# Designing a minibinder against a bacterial HEPN domain-containing protein

The target was a bacterial HEPN domain-containing protein.

Target sequence: MIKPDNLLSTAKEFSLDENEVILRESIKLSYYYVYHTVYLLLNEKNINCNDQKMGSHEQLIGRVKSINDKEGRKLGDILRRLRNRRVNACYSLDKNNFTKQLASQHILECEKYIERFSNLIK

Starting binder sequence: QNINLTPEQKAEIFGGAAAVVKLLRKKGKMSDKELKELVIMAGGHDVNLSDDDIWEHVQEEVKKLQ

Structure prediction before any mutation:
Amino acid sequence: MIKPDNLLSTAKEFSLDENEVILRESIKLSYYYVYHTVYLLLNEKNINCNDQKMGSHEQLIGRVKSINDKEGRKLGDILRRLRNRRVNACYSLDKNNFTKQLASQHILECEKYIERFSNLIK
Amino acid sequence: QNINLTPEQKAEIFGGAAAVVKLLRKKGKMSDKELKELVIMAGGHDVNLSDDDIWEHVQEEVKKLQ
Repeated sequence: MIKPDNLLSTAKEFSLDENEVILRESIKLSYYYVYHTVYLLLNEKNINCNDQKMGSHEQLIGRVKSINDKEGRKLGDILRRLRNRRVNACYSLDKNNFTKQLASQHILECEKYIERFSNLIK
Repeated sequence: QNINLTPEQKAEIFGGAAAVVKLLRKKGKMSDKELKELVIMAGGHDVNLSDDDIWEHVQEEVKKLQ
């Protein structure tokens, strides 16, 4: 059974590749590592969002921001930025934006995000 | 069986997943069951498709990479 950590390990492997398509996939996998890890932790703590009109990603961001704390708001805003990078990796035609450096930095930001988020919901 | 995706969205979603599958199969570290699970979890895929339908579309795109 594949777990969120498998997404992260695959993203790290892909970040070493010279192929721009693979570097885009590294960014996507890193984001989904965050997405699924946050989703599971929020469910474990029974932190819910009931606005069914929003897509699943916007619902997740809203659930993070609903943690009535300044840190929860900051982490919700950061999660939106990570999602936007995944959207850009999916659809941007500007090939110059998808380098090993970008993928590696994005992975570090995703790892730091999970550390901060885990500390928030303890 | 209708897919709600534009041709451009389909190409990005299934093409990207196909590249992942091709690379990871070559490395031999994951079973096809694990690859399917990874593709679904890494899904920007339209949630209105079953896991089996998503996997079938990805496999069609893998064939195009030969």

All structures and outcomes here were predicted by computation and judged at the binding interface, with nothing measured.

## Step 1: E to S at position 37

The starting design served as the first template. Its E37, in helix 2, lay against the target's M1 and I2 and hydrogen-bonded to the I2 backbone. With serine there, binding probably deteriorated, and the substitution was dropped.

S37 still touched I2 but lost M1 and the hydrogen bond, a loss that a new contact between binder H45 and target Y32 did not offset. Serine was presumably too short to reach the backbone.

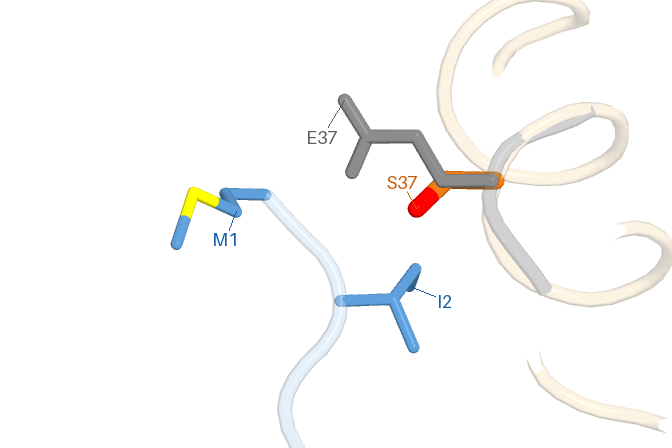
E to S at position 37 beside target M1 and I2, with the old side chain gray, the new one orange and target residues blue. Throughout, dashed lines are the polar contacts of just the one model drawn; the discussion ignores those that don't recur across predictions.

## Step 2: K to F at position 27

Binder K27, in helix 1, rested against the target's E13 and formed a salt bridge with it. Phenylalanine yielded a binder predicted to grip far less firmly than the template.

The variant could not be placed reliably on the target, so there were no contacts to read. I suspect that a bulky ring with no hydrogen-bond donor made a poor neighbour for the carboxylate.

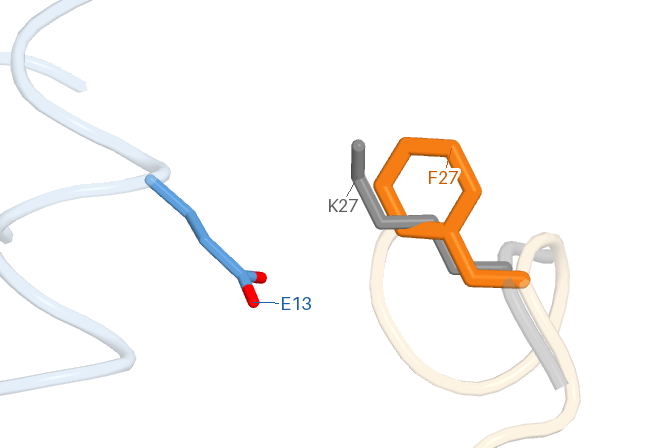
K to F at position 27, with target E13.

## Step 3: E to M at position 12 and L to F at position 38

In the binder, E12 of helix 1 leaned on target C90 and Y91, and L38 of helix 2 on target I2 and L7. Together, the substitutions preserved predicted binding, and the template stayed as it was.

M12 shifted to target L93, while F38 kept the leucine's partners and added T10 and L29. Binder L5 and H45 picked up target Y91 and Y32, respectively, but binder L24 lost target F14. The gains and losses may have cancelled.

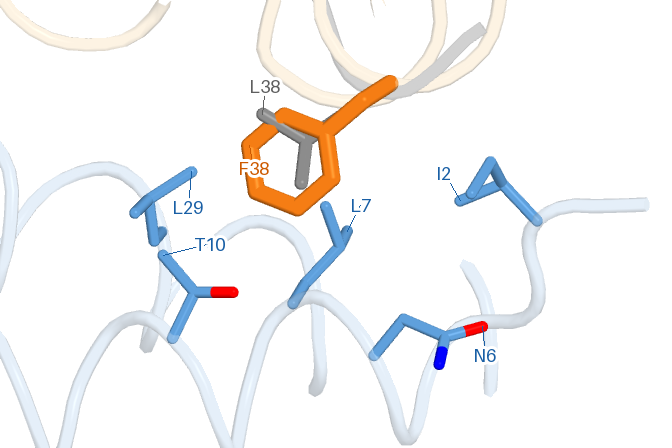
L to F at position 38, with target I2, N6, L7, T10 and L29.

## Step 4: K to H at position 27 and M to Q at position 41

Binder K27 paired with target E13. M41, in helix 2, nestled among the target's I2, K3, P4, L7 and H36, its backbone hydrogen-bonded to H36. This form was predicted to perform far worse than the template.

No dependable model of the complex emerged. Histidine is shorter than lysine and usually neutral, and glutamine would put an amide among largely nonpolar contacts. Either could have been responsible.

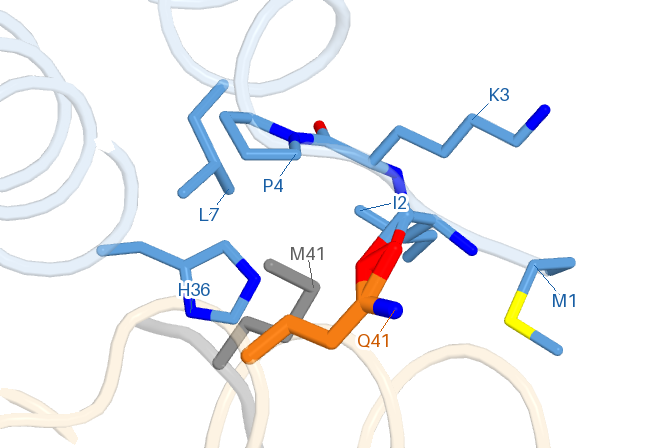
M to Q at position 41, with target M1, I2, K3, P4, L7 and H36.

## Step 5: L to K at position 23

Binder L23, in helix 1, sat against the target's F14 and I22. The change to lysine seemed to help predicted binding, and this variant became the template.

K23 kept both contacts and added a salt bridge to target D17. Its hydrocarbon stem apparently did the leucine's job while its charged tip reached the acid.

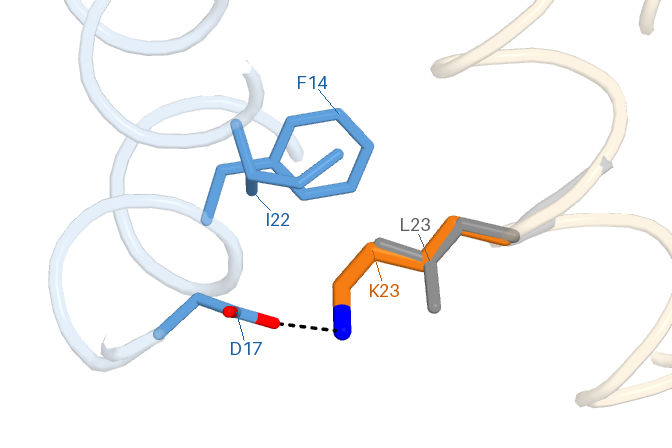
L to K at position 23, with target F14, D17 and I22.

## Step 6: K to Q at position 27 and I to V at position 54

Binder K27 still held its salt bridge to target E13, whereas I54, in helix 3, had no persistent contact with the target. Versus the template, this variant was probably the stronger binder, and both substitutions were carried forward.

Q27 hydrogen-bonded to E13, so a positive charge was evidently not essential there. V54 stayed out of the interface. Glutamine is the more obvious source of the gain, but neither substitution was tried alone.

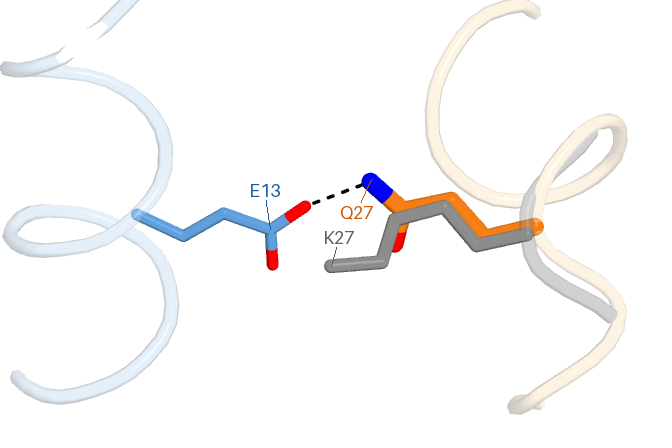
K to Q at position 27, with target E13.

## Step 7: E to S at position 12

In the current template, binder E12 lay against target Y91. For the serine variant, binding probably persisted unchanged, so E12 was retained.

S12 traded that contact for a hydrogen bond to the backbone of target C90, apparently an even exchange. Taken with step 3, this suggested a tolerant position.

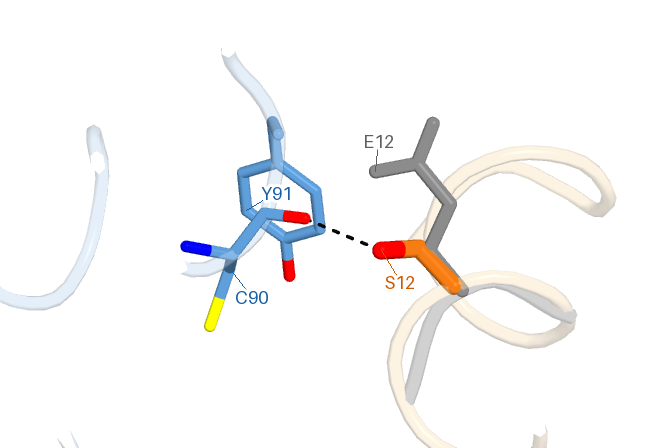
E to S at position 12, with target C90 and Y91.

## Step 8: E to K at position 8

Binder E8, in helix 1, made no lasting contact with the target. Reversing its charge yielded a binder expected to grip about as firmly, and the template was unchanged.

K8 found no partner either, which is probably why the charge mattered so little.

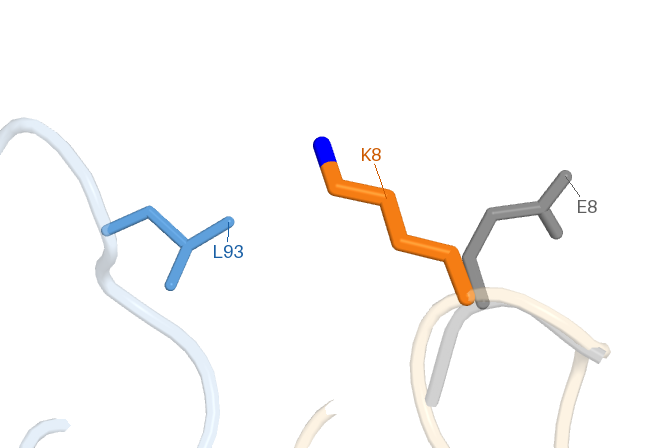
E to K at position 8, with target L93.

## Step 9: Q to M at position 1 and E to F at position 37

Q1, at the binder's N terminus, only grazed the target's M54, G55 and S56, while E37 touched target I2 and hydrogen-bonded to its backbone. Introduced into the template, the pair greatly loosened predicted binding.

Binder M1 had no regular partner. F37 still touched I2, but its ring could not make the hydrogen bond. Losing that bond had also accompanied the setback with serine, making position 37 the likelier cause, although position 1 could have contributed.

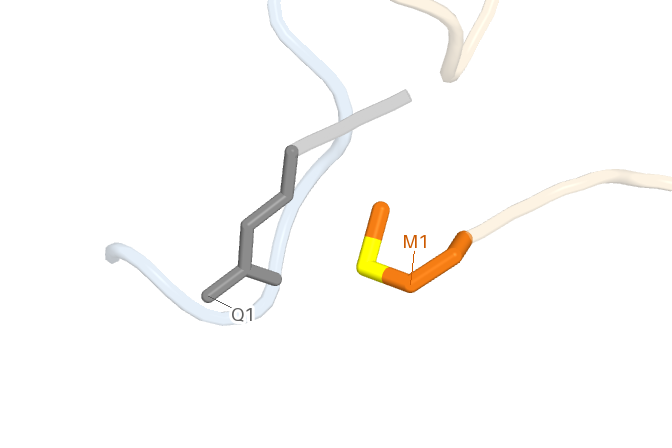
Q to M at position 1, with the old binder laid onto the new pose and no target residue near enough to draw.

## Step 10: G to K at position 15

Binder G15, in helix 1, had no consistent contact with the target. The lysine form was predicted to perform better than the template and replaced it.

K15 did not engage the target either, so the contacts did not explain the gain. Lysine favors a helix more than glycine does and may have steadied helix 1.

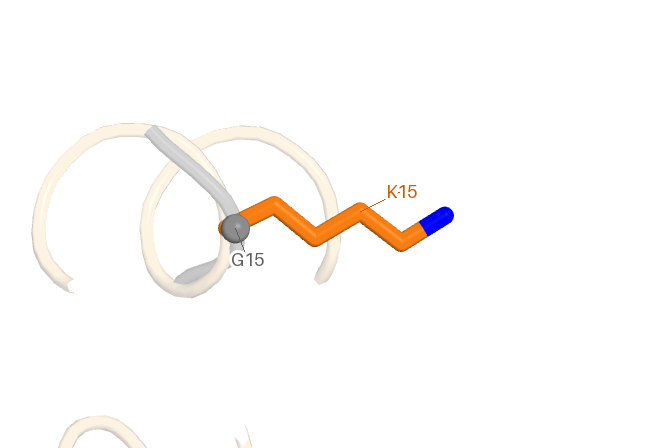
G to K at position 15, with no target residue near enough to draw.

## Step 11: L to V at position 38

Binder L38 rested on the target's I2 and L7. In the prediction, the change to valine seemed to do essentially nothing, and leucine stayed.

V38 reached the same residues, suggesting that a smaller hydrophobic side chain was enough for this patch.

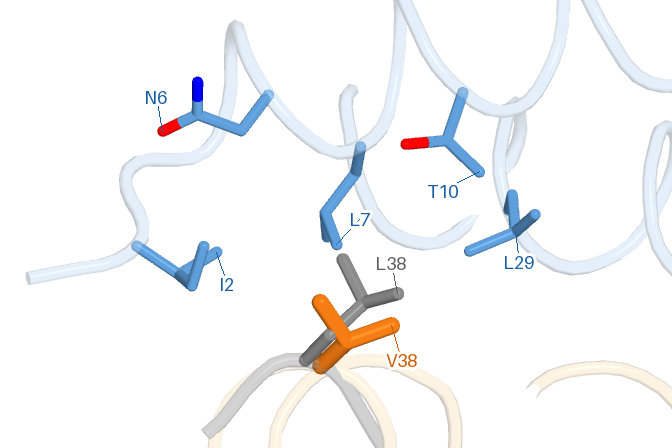
L to V at position 38, with target I2, N6, L7, T10 and L29.

## Step 12: L to V at position 24

Binder L24, in helix 1, covered the target's T10 and F14. The valine variant was probably about as good a binder as the template and was not adopted.

V24 kept F14 but lost T10, while binder K29 gained a salt bridge to target E13 that may have compensated.

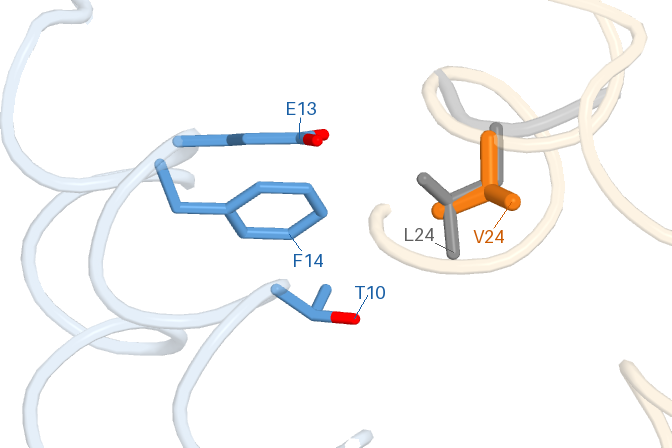
L to V at position 24, with target T10, E13 and F14.

## Step 13: Q to Y at position 27 and L to Y at position 38

Binder Q27 hydrogen-bonded to target E13, and L38 contacted target I2 and L7. With tyrosine at both positions, binding probably deteriorated sharply.

Y27 merely brushed target E13 and F14. Y38 kept the leucine's contacts, added target T10 and L29, and hydrogen-bonded to T10, but binder L24 lost T10 and binder E34 lost I2. The earlier phenylalanine results pointed toward the ring at 27, though Y38 may also have crowded its neighbours.

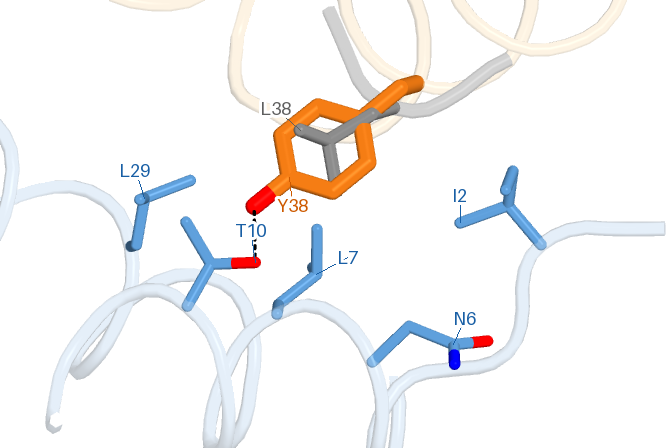
L to Y at position 38, with target I2, N6, L7, T10 and L29.

## Step 14: G to T at position 16

Binder G16, in helix 1, made only glancing contact with the target's E25 and K28. Threonine yielded a binder predicted to grip less firmly than the template.

The loss came despite new contacts. T16 pressed against target V21 and E25 and hydrogen-bonded to E25 and K28, and binder E12 formed a salt bridge with target R24. However, binder M41 lost target K3. A branched side chain where the surfaces came so close may have nudged the binder out of its preferred position.

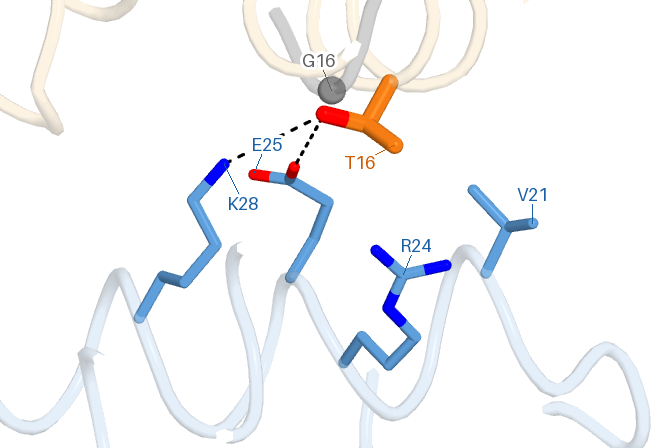
G to T at position 16, with target V21, R24, E25 and K28.

## Step 15: V to I at position 20 and K to E at position 23

In the binder's helix 1, V20 lay against target F14 and E25, and K23 against F14 and I22, with its salt bridge to D17. Together, the substitutions greatly loosened predicted binding.

I20 kept the valine's contacts and added target L29. E23 still touched F14 and I22 but brought a negative charge close to D17. Repulsion was the likeliest explanation, consistent with step 5, although the isoleucine's effect was not isolated.

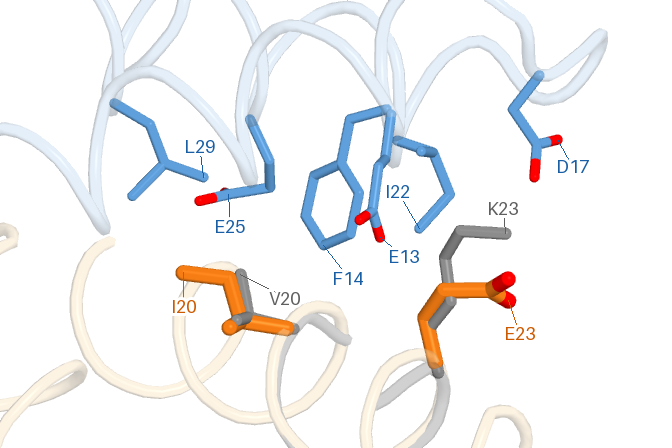
V to I at position 20 and K to E at position 23, with target E13, F14, D17, I22, E25 and L29.

## Step 16: L to N at position 24 and G to A at position 43

Binder L24 contacted target T10 and F14, and G43, in a loop, just skimmed target Y32. This form was predicted to perform much worse than the template.

N24 kept only F14, A43 made no stable contact, and binder Q27 lost its hydrogen bond to target E13. New links from binder K29 to target E13 and binder H45 to target Y35 did not make up the difference. Asparagine may have been too polar beside F14, or the loop may have needed glycine's flexibility.

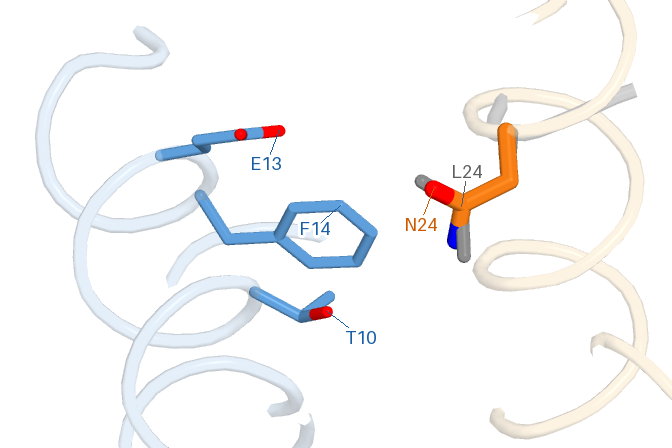
L to N at position 24, with target T10, E13 and F14.

## Step 17: L to M at position 24

The template's L24 again lay across target T10 and F14. The change to methionine seemed to make no real difference to predicted binding, and leucine was kept.

M24 maintained both contacts. As with valine, another nonpolar side chain appeared to serve about equally well.

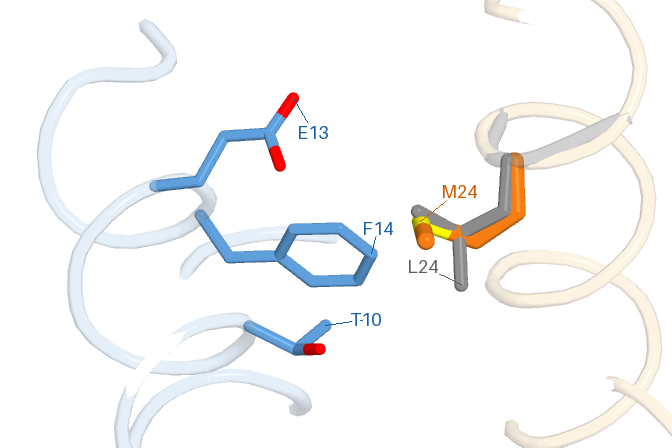
L to M at position 24, with target T10, E13 and F14.

## The final design

The best design was the template from step 10, carrying G to K at position 15, L to K at position 23, K to Q at position 27 and I to V at position 54. It was predicted to bind far better than the starting design, with a confidently modelled interface.

Final binder sequence: QNINLTPEQKAEIFKGAAAVVKKLRKQGKMSDKELKELVIMAGGHDVNLSDDDVWEHVQEEVKKLQ

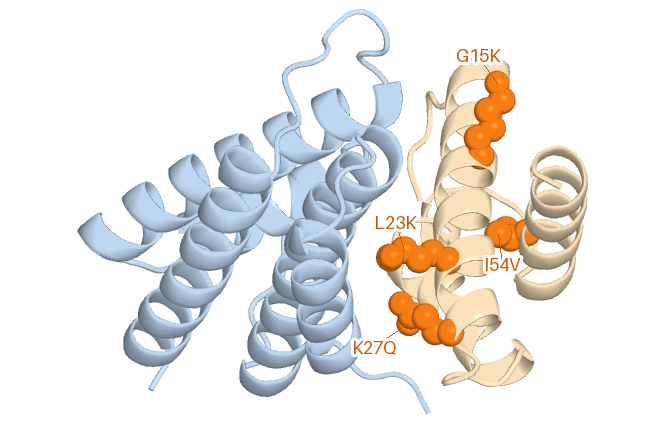
The final complex, with the target pale blue, the binder pale orange and side chains that differ from the start shown as orange spheres.

## What this target wants from a binder

Along binder helix 1, the predictions favored nonpolar packing on target F14, supplied by V20 and by leucine, valine or methionine at 24, with polar partners for the nearby acids. Position 23 did best with lysine, which both packed and reached target D17. Position 27 suited a flexible hydrogen-bond donor for target E13, with glutamine in the best design.

In helix 2, the predictions favored glutamate at 37 to reach the target's I2 backbone and a hydrophobic residue at 38 against I2 and L7. M41 bridged the target's N-terminal residues and H36, though it was never varied alone. Binder Q9, E12 and I13 on target Y91, E34 on I2, H45 on Y32, and D46 hydrogen-bonded to Y32 and H57 completed the interface. Away from it, lysine was favored over glycine at 15.

The predictions argued against phenylalanine at 27, serine at 37 and threonine at 16. Evidence from paired substitutions also cautioned against other rings at 27, phenylalanine at 37, an acid at 23, and polar side chains at 24 or 41. Extra contacts alone were no guarantee of better predicted binding, particularly when existing ones were lost.